# Side-chain replacements in a nanobody against a halobacterial output domain

The target is a halobacterial output domain-containing protein from Haloarculaceae.

Target sequence: MGETSGGLSEQIVYRVATATNSDVTELPPLHDSIDPNALETTVEGMSGGAISFRYAGHEVTVAQDGTISLEEQPTSSFTAELAP

Starting nanobody, numbered sequentially rather than by an antibody scheme: QVQLQESGGGLVQAGGSLRLSCAASGRTVRSLITGWYRQAPGKEREFVATIARKDITVYADSVKGRFTISRDNAKNTVYLQMNSLKPEDTAVYYCAARELTGSYPNLKLEDADYWGQGTQVTVSS

Structure prediction before any mutation:
Amino acid sequence: MGETSGGLSEQIVYRVATATNSDVTELPPLHDSIDPNALETTVEGMSGGAISFRYAGHEVTVAQDGTISLEEQPTSSFTAELAP
Amino acid sequence: QVQLQESGGGLVQAGGSLRLSCAASGRTVRSLITGWYRQAPGKEREFVATIARKDITVYADSVKGRFTISRDNAKNTVYLQMNSLKPEDTAVYYCAARELTGSYPNLKLEDADYWGQGTQVTVSS
């Protein structure tokens, strides 16, 4: 039940929502952390490797094969100074 | 006019560490996607790592877990920390960057606008 054919962005948001026991509407927009089109384009164009970025208090890693890993970030790596 | 100036290359023994620096001028590294490529003799140039806005990072499988890319916005410099070096890491390492102009600038690694001159890294066994 419930597989999604949605893009990688939808999967990331869902994984973080599940990990934080949150509704997806309570999470910040993924676009504020990474351009979803750029994420997909890069994953499609890689011949191996992984992308890492911060989203909603987690380090999100996406491998070339689409595997999503989450690591909860303590405060040491997250910078609030990145406001516009 | 962006210039990239690399430093930190050299000779190192296997298992050792080396840190490459890429100092940018003419533009802040905050407005660039910056990365490293390498080319060994007789081989095609290959992607190593990139860092983009908001510390988004990409690593090739061959260096993941051993190399770390980072950025110091205050010094306008991008670094590549290379640990657990192996003889197959021997190559000329190039800093490359792409300007964040337009709406689709982001993590593509093959269309760099600017290149450094390259710095030799030699890992002896």

All structures and binding changes here are computational predictions, not experimental observations.

## Mutant 1

According to the prediction, R53Y with L107I makes the binder far worse at holding the target. Binder Arg53 in CDR2 has no stable partner, while Leu107 in CDR3 rests against the target's helical Thr42. Isoleucine branches nearer the backbone and may fit poorly there, but the mutant cannot be placed reliably, and either replacement could be responsible.

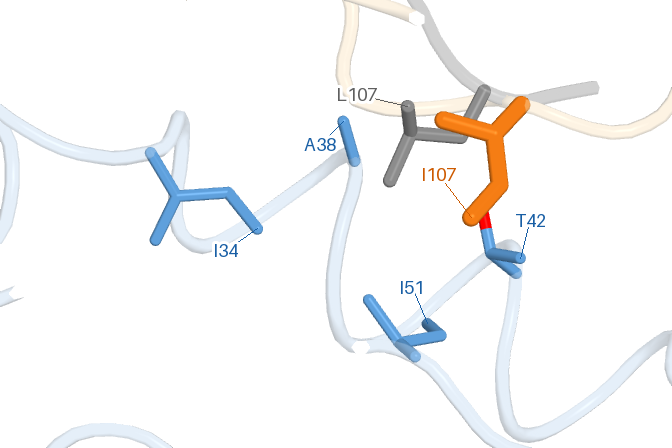
L107I overlaid on the earlier pose near target Thr42 and Ile51, with the old side chain gray, the new one orange and target residues blue. Here and below, any dashes link polar atoms that lie close in one sampled model; only those that persist from model to model count as bonds in the text.

## Mutant 2

Predicted engagement of the target by the V58F, L107E mutant wanes sharply. Binder Val58 in CDR2 originally meets Ile51 on a target strand. Phenylalanine may crowd that spot, and glutamate puts a charge where leucine touched target Thr42. Without a dependable pose, both explanations remain inferences.

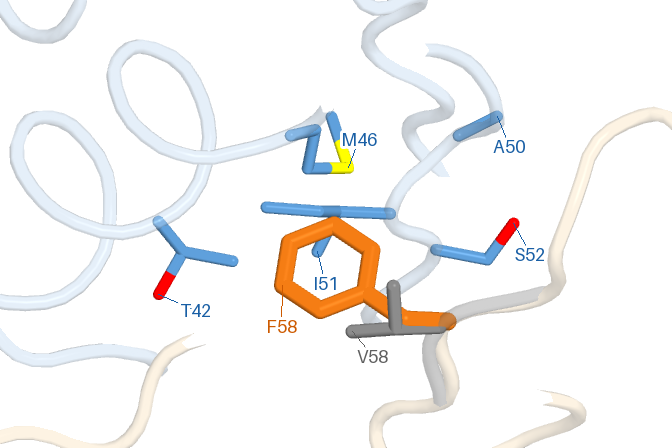
V58F overlaid on the earlier pose near target Met46 and Ile51.

## Mutant 3

With L107N and K108Y, the binder is expected to bind much less readily. Asparagine offers target Thr42 less nonpolar surface than leucine, and a bulky ring replaces binder Lys108, which only grazes that threonine. The new contacts are uncertain. Leu107 has now changed in three losing mutants, though never alone.

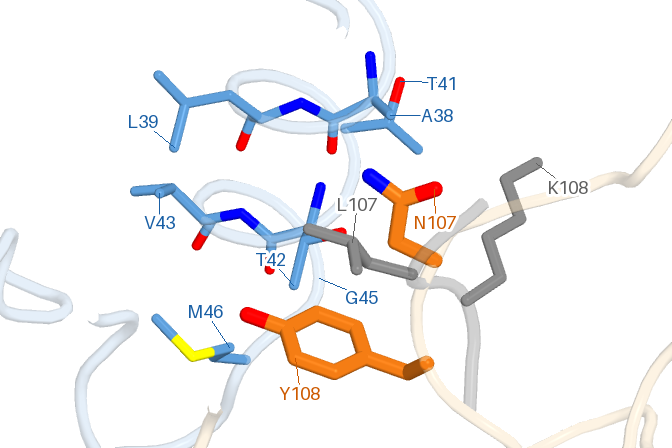
L107N and K108Y overlaid on the earlier pose near target Thr41, Thr42 and Gly45.

## Mutant 4

Under I56N and V58I, the modelled interface becomes far weaker. In the running best, binder Ile56 in CDR2 nestles against target Ile34, Ile51 and Phe53. Asparagine is a poor chemical match for this hydrophobic patch, making it a likelier cause than the conservative change at 58, although no trustworthy pose confirms this.

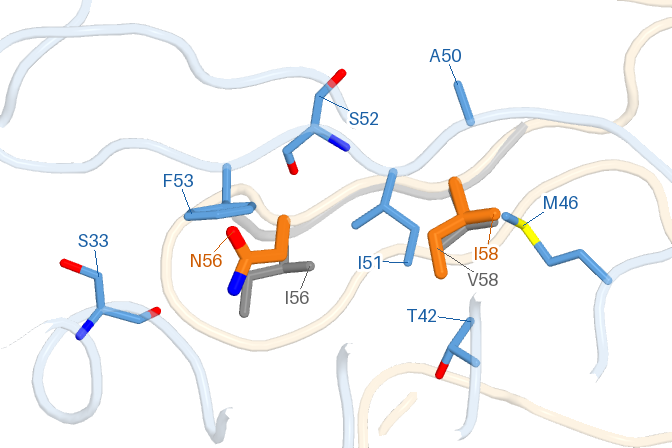
I56N and V58I overlaid on the earlier pose near target Ile51 and Phe53.

## Mutant 5

As a result of E99P and Y104T, predicted affinity is lost. In the binder's CDR3, Glu99 makes no lasting contact and Tyr104 only brushes target Ala38, so the old contacts explain little, and the new ones are unresolved. Proline might distort the loop by restricting its backbone.

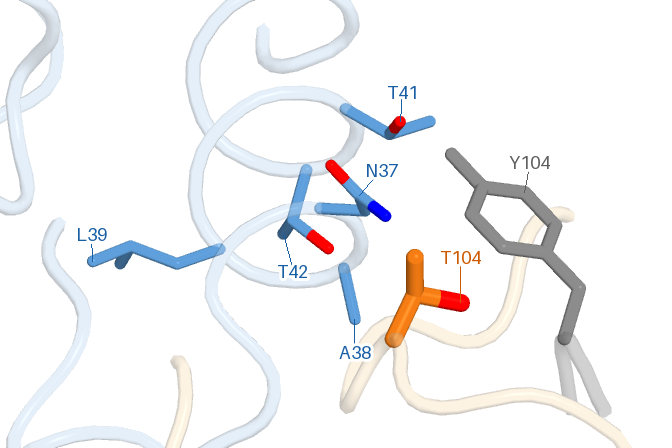
Y104T overlaid on the earlier pose near target Ala38 and Thr41.

## Mutant 6

Carrying T57S and N106L, the modelled complex appears more stable than the running best, and both replacements are carried forward. Binder Ser57 in CDR2 keeps threonine's backbone hydrogen bond to target Ser52. Position 106 in CDR3 has no steady contact before or after.

The differences lie elsewhere: binder Lys64, Ser103 and Pro105 now touch target Gly49, Asp35 and Thr42, respectively, while binder Leu107 leaves Thr42. This suggests an indirect effect on how the loops sit, attributable to neither replacement alone.

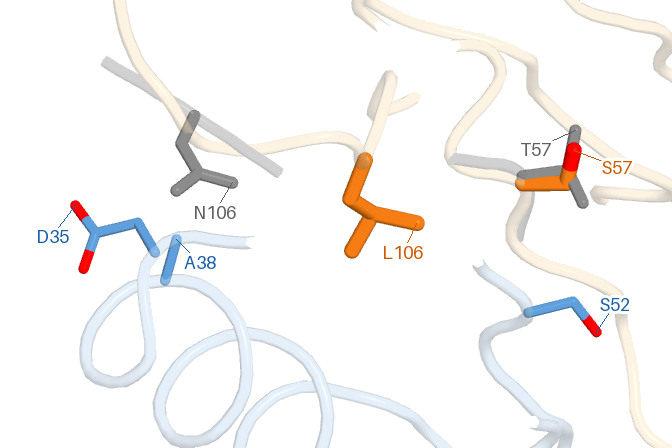
T57S and N106L with target Asp35, Ala38 and Ser52.

## Mutant 7

The prediction is that S57Y makes the binder worse at holding the target. Tyrosine preserves the backbone bond to target Ser52 and adds packing against it. However, the binder shifts, and its framework residue Asp61 takes over from Lys64 at target Gly49. Accommodating the ring may cost more than the added contact returns.

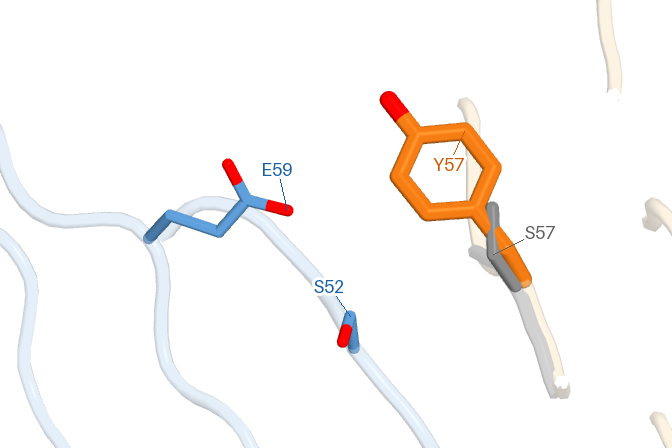
S57Y with target Ser52 and Glu59.

## Mutant 8

Computed engagement by the S57T, L106S mutant falls steeply, and no reliable pose emerges. Threonine made the backbone bond to target Ser52 in the starting design, and binder Leu106 has no steady partner to lose, so contacts leave the result unexplained. The pair presumably undoes whatever indirect benefit Ser57 and Leu106 provide.

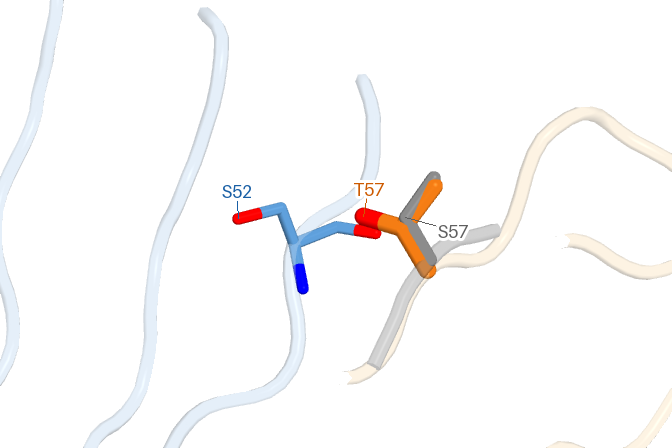
S57T overlaid on the earlier pose beside target Ser52.

## Mutant 9

With P105Y, the binder is predicted to bind more readily, and this becomes the running best. Binder Pro105 lay against target Thr42. Tyrosine instead reaches target Ile34, Ala38 and Ile51 and hydrogen bonds to the backbone of Asp35, although binder Lys64 loses contact with target Ala50. A large ring with a polar tip plausibly suits a hydrophobic patch bordered by accessible backbone.

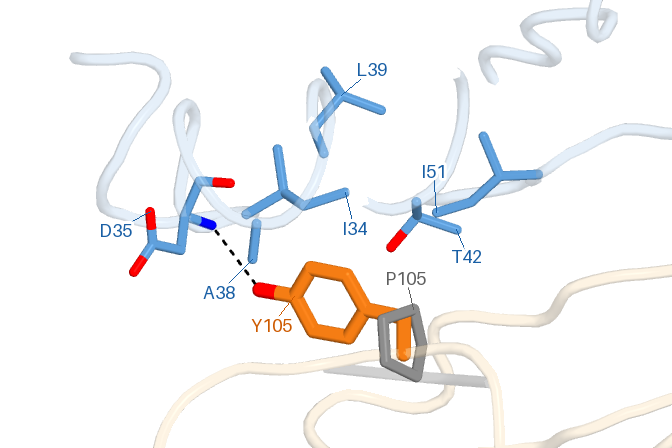
P105Y with target Ile34, Asp35, Ala38, Thr42 and Ile51.

## Mutant 10

Under S103R and Y104I, the computed interface is about as strong as before, so neither is kept. Binder Ser103 hydrogen bonds to target Asp35, and arginine substitutes a salt bridge. Position 104 has no steady partner in either form. Pairing charges need not help, perhaps because both must shed water.

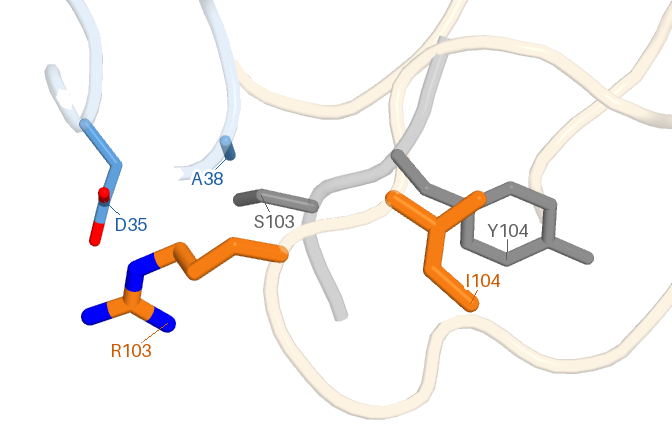
S103R and Y104I with target Asp35 and Ala38.

## Mutant 11

As a result of Y105H, much predicted affinity is lost, and the binder's placement becomes uncertain. Histidine is smaller and more polar than tyrosine, so it probably cannot both cover target Ile34, Ala38 and Ile51 and reach the Asp35 backbone. Aromatic character alone seems insufficient.

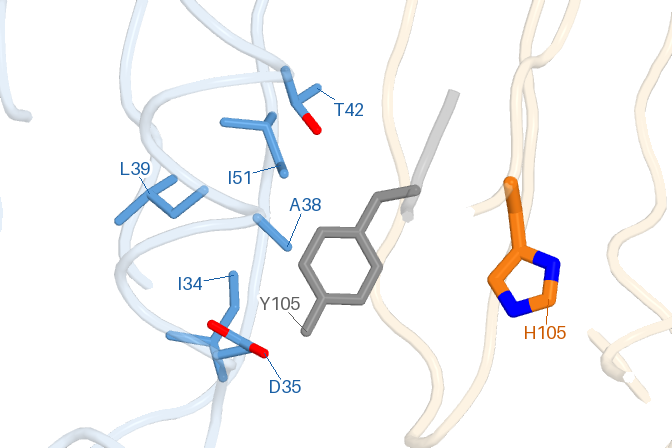
Y105H overlaid on the earlier pose near target Ile34, Asp35, Ala38 and Ile51.

## Mutant 12

Carrying S57P and S103T, the predicted complex appears far less stable than the running best. Proline lacks a backbone NH and could disrupt the pairing of binder position 57 with target Ser52. Threonine adds a methyl group beside target Asp35. Chemistry points toward proline, but there is no credible pose and the replacements are not separated.

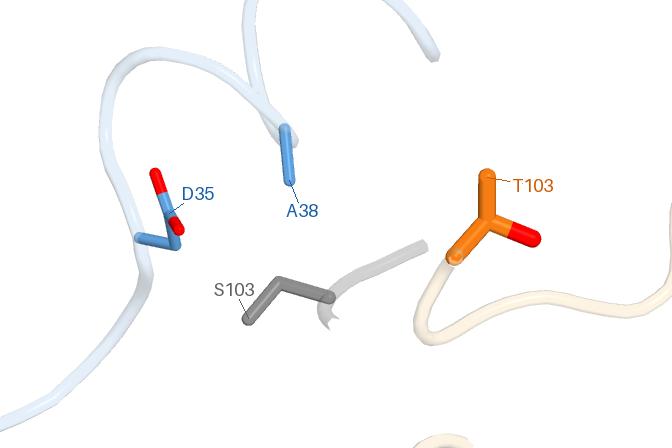
S103T overlaid on the earlier pose near target Asp35 and Ala38.

## Mutant 13

According to the prediction, Y59L with Y105E leaves the binder far worse at holding the target. Binder Leu59 in CDR2 retains the backbone bond to target Ala50, whereas Glu105 keeps none of tyrosine's contacts, suggesting that the hydrophobic patch disfavors charge. Binder Ser103 also stops packing against target Asp35. New contacts from binder Asp61 and Leu106, to target Gly49 and Ala38 respectively, do not compensate.

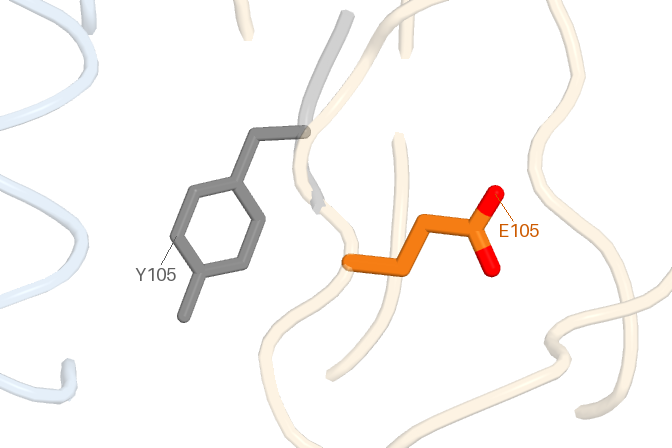
Y105E, with the earlier binder overlaid on the new pose and no target residue near enough to draw.

## Mutant 14

Modelled engagement by the Y105G mutant drops greatly. Glycine only skims target Thr42, and the binder shifts: its Tyr104 reaches target Ile34, its Asp61 replaces Lys64 at target Gly49, and its Ser103 releases target Asp35. This single replacement supports the inference that the Tyr105 side chain anchors CDR3.

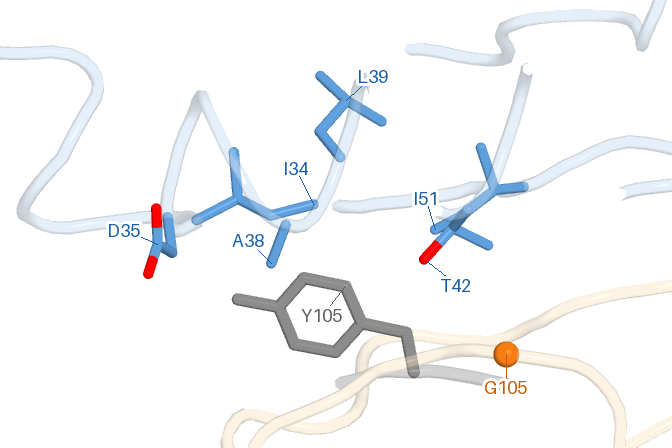
Y105G with target Ile34, Asp35, Thr42 and Ile51.

## Mutant 15

With S103D, the binder is expected to bind about as before, and the running best stands. Aspartate still touches target Asp35, but exchanges a hydrogen bond for a nearby like charge. Since serine, aspartate and arginine (alongside Y104I) fare similarly, this contact probably contributes little.

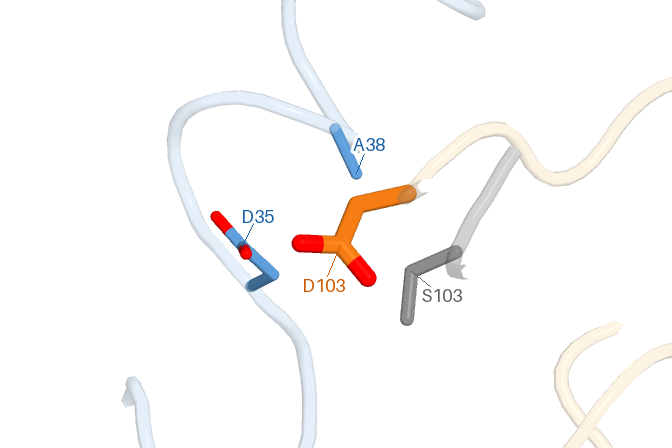
S103D with target Asp35 and Ala38.

## Mutant 16

Under V58I and Y104T, the predicted interface becomes stronger, and both are kept. Binder Ile58 stays against target Ile51 with a slightly larger side chain, while Thr104 meets target Thr41 where tyrosine had no steady partner. Binder Tyr105 gains a backbone hydrogen bond to target Thr42, binder Leu106 settles against that threonine, and binder Asp61 bonds to the target's Gly49 backbone.

In exchange, binder Ile56 leaves target Phe53, binder Lys64 leaves target Gly49, and binder Ser103 loses its hydrogen bond to target Asp35. Both replacements appeared in earlier losing pairs on the starting design, so a poor pair does not rule out its members. Their separate contributions remain unknown.

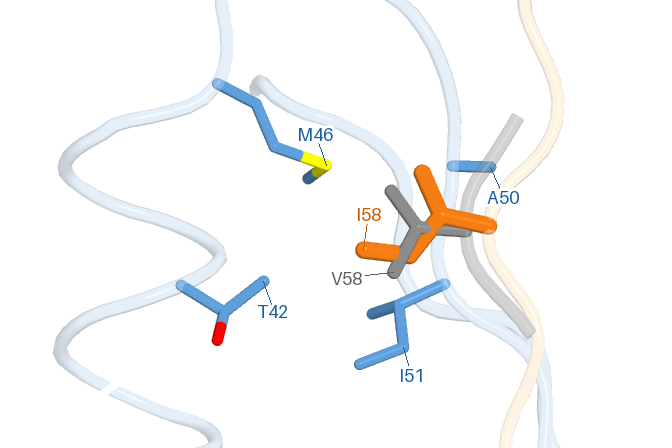
V58I with target Thr42, Met46, Ala50 and Ile51.

## What this target wants from a binder

The overall best design carries T57S, V58I, Y104T, P105Y and N106L. It is predicted to bind far better than the start, with a confidently modelled interface.

Final sequence: QVQLQESGGGLVQAGGSLRLSCAASGRTVRSLITGWYRQAPGKEREFVATIARKDISIYADSVKGRFTISRDNAKNTVYLQMNSLKPEDTAVYYCAARELTGSTYLLKLEDADYWGQGTQVTVSS

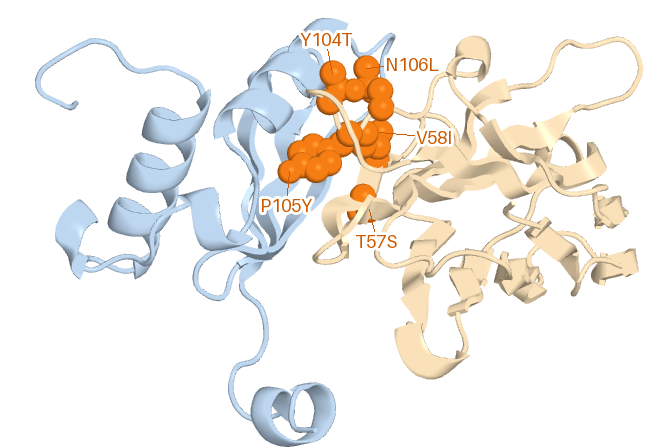
The whole final complex, with the target pale blue, the binder pale orange and side chains that differ from the start as orange spheres.

The predictions favor a CDR2 that pairs backbone to backbone with the target strand, binder Ser57 with target Ser52 and binder Tyr59 with target Ala50. A small residue appears to suit 57, and aliphatic side chains at 56 and 58 cover the patch around target Ile51. On the flanks, binder Lys54 and Asp61 hydrogen bond to the target backbone at Asp32 and Gly49.

In CDR3, the clearest preference is tyrosine at 105, which combines hydrophobic packing with hydrogen bonding. Binder Thr104 and Leu106 extend the contact along the target helix, while charge at 103 seems to matter little.

The predictions disfavor histidine or glycine at 105 and tyrosine at 57. With less certainty, because the evidence comes from paired replacements, they also argue against glutamate at 105, a polar residue at 56 and proline at 57.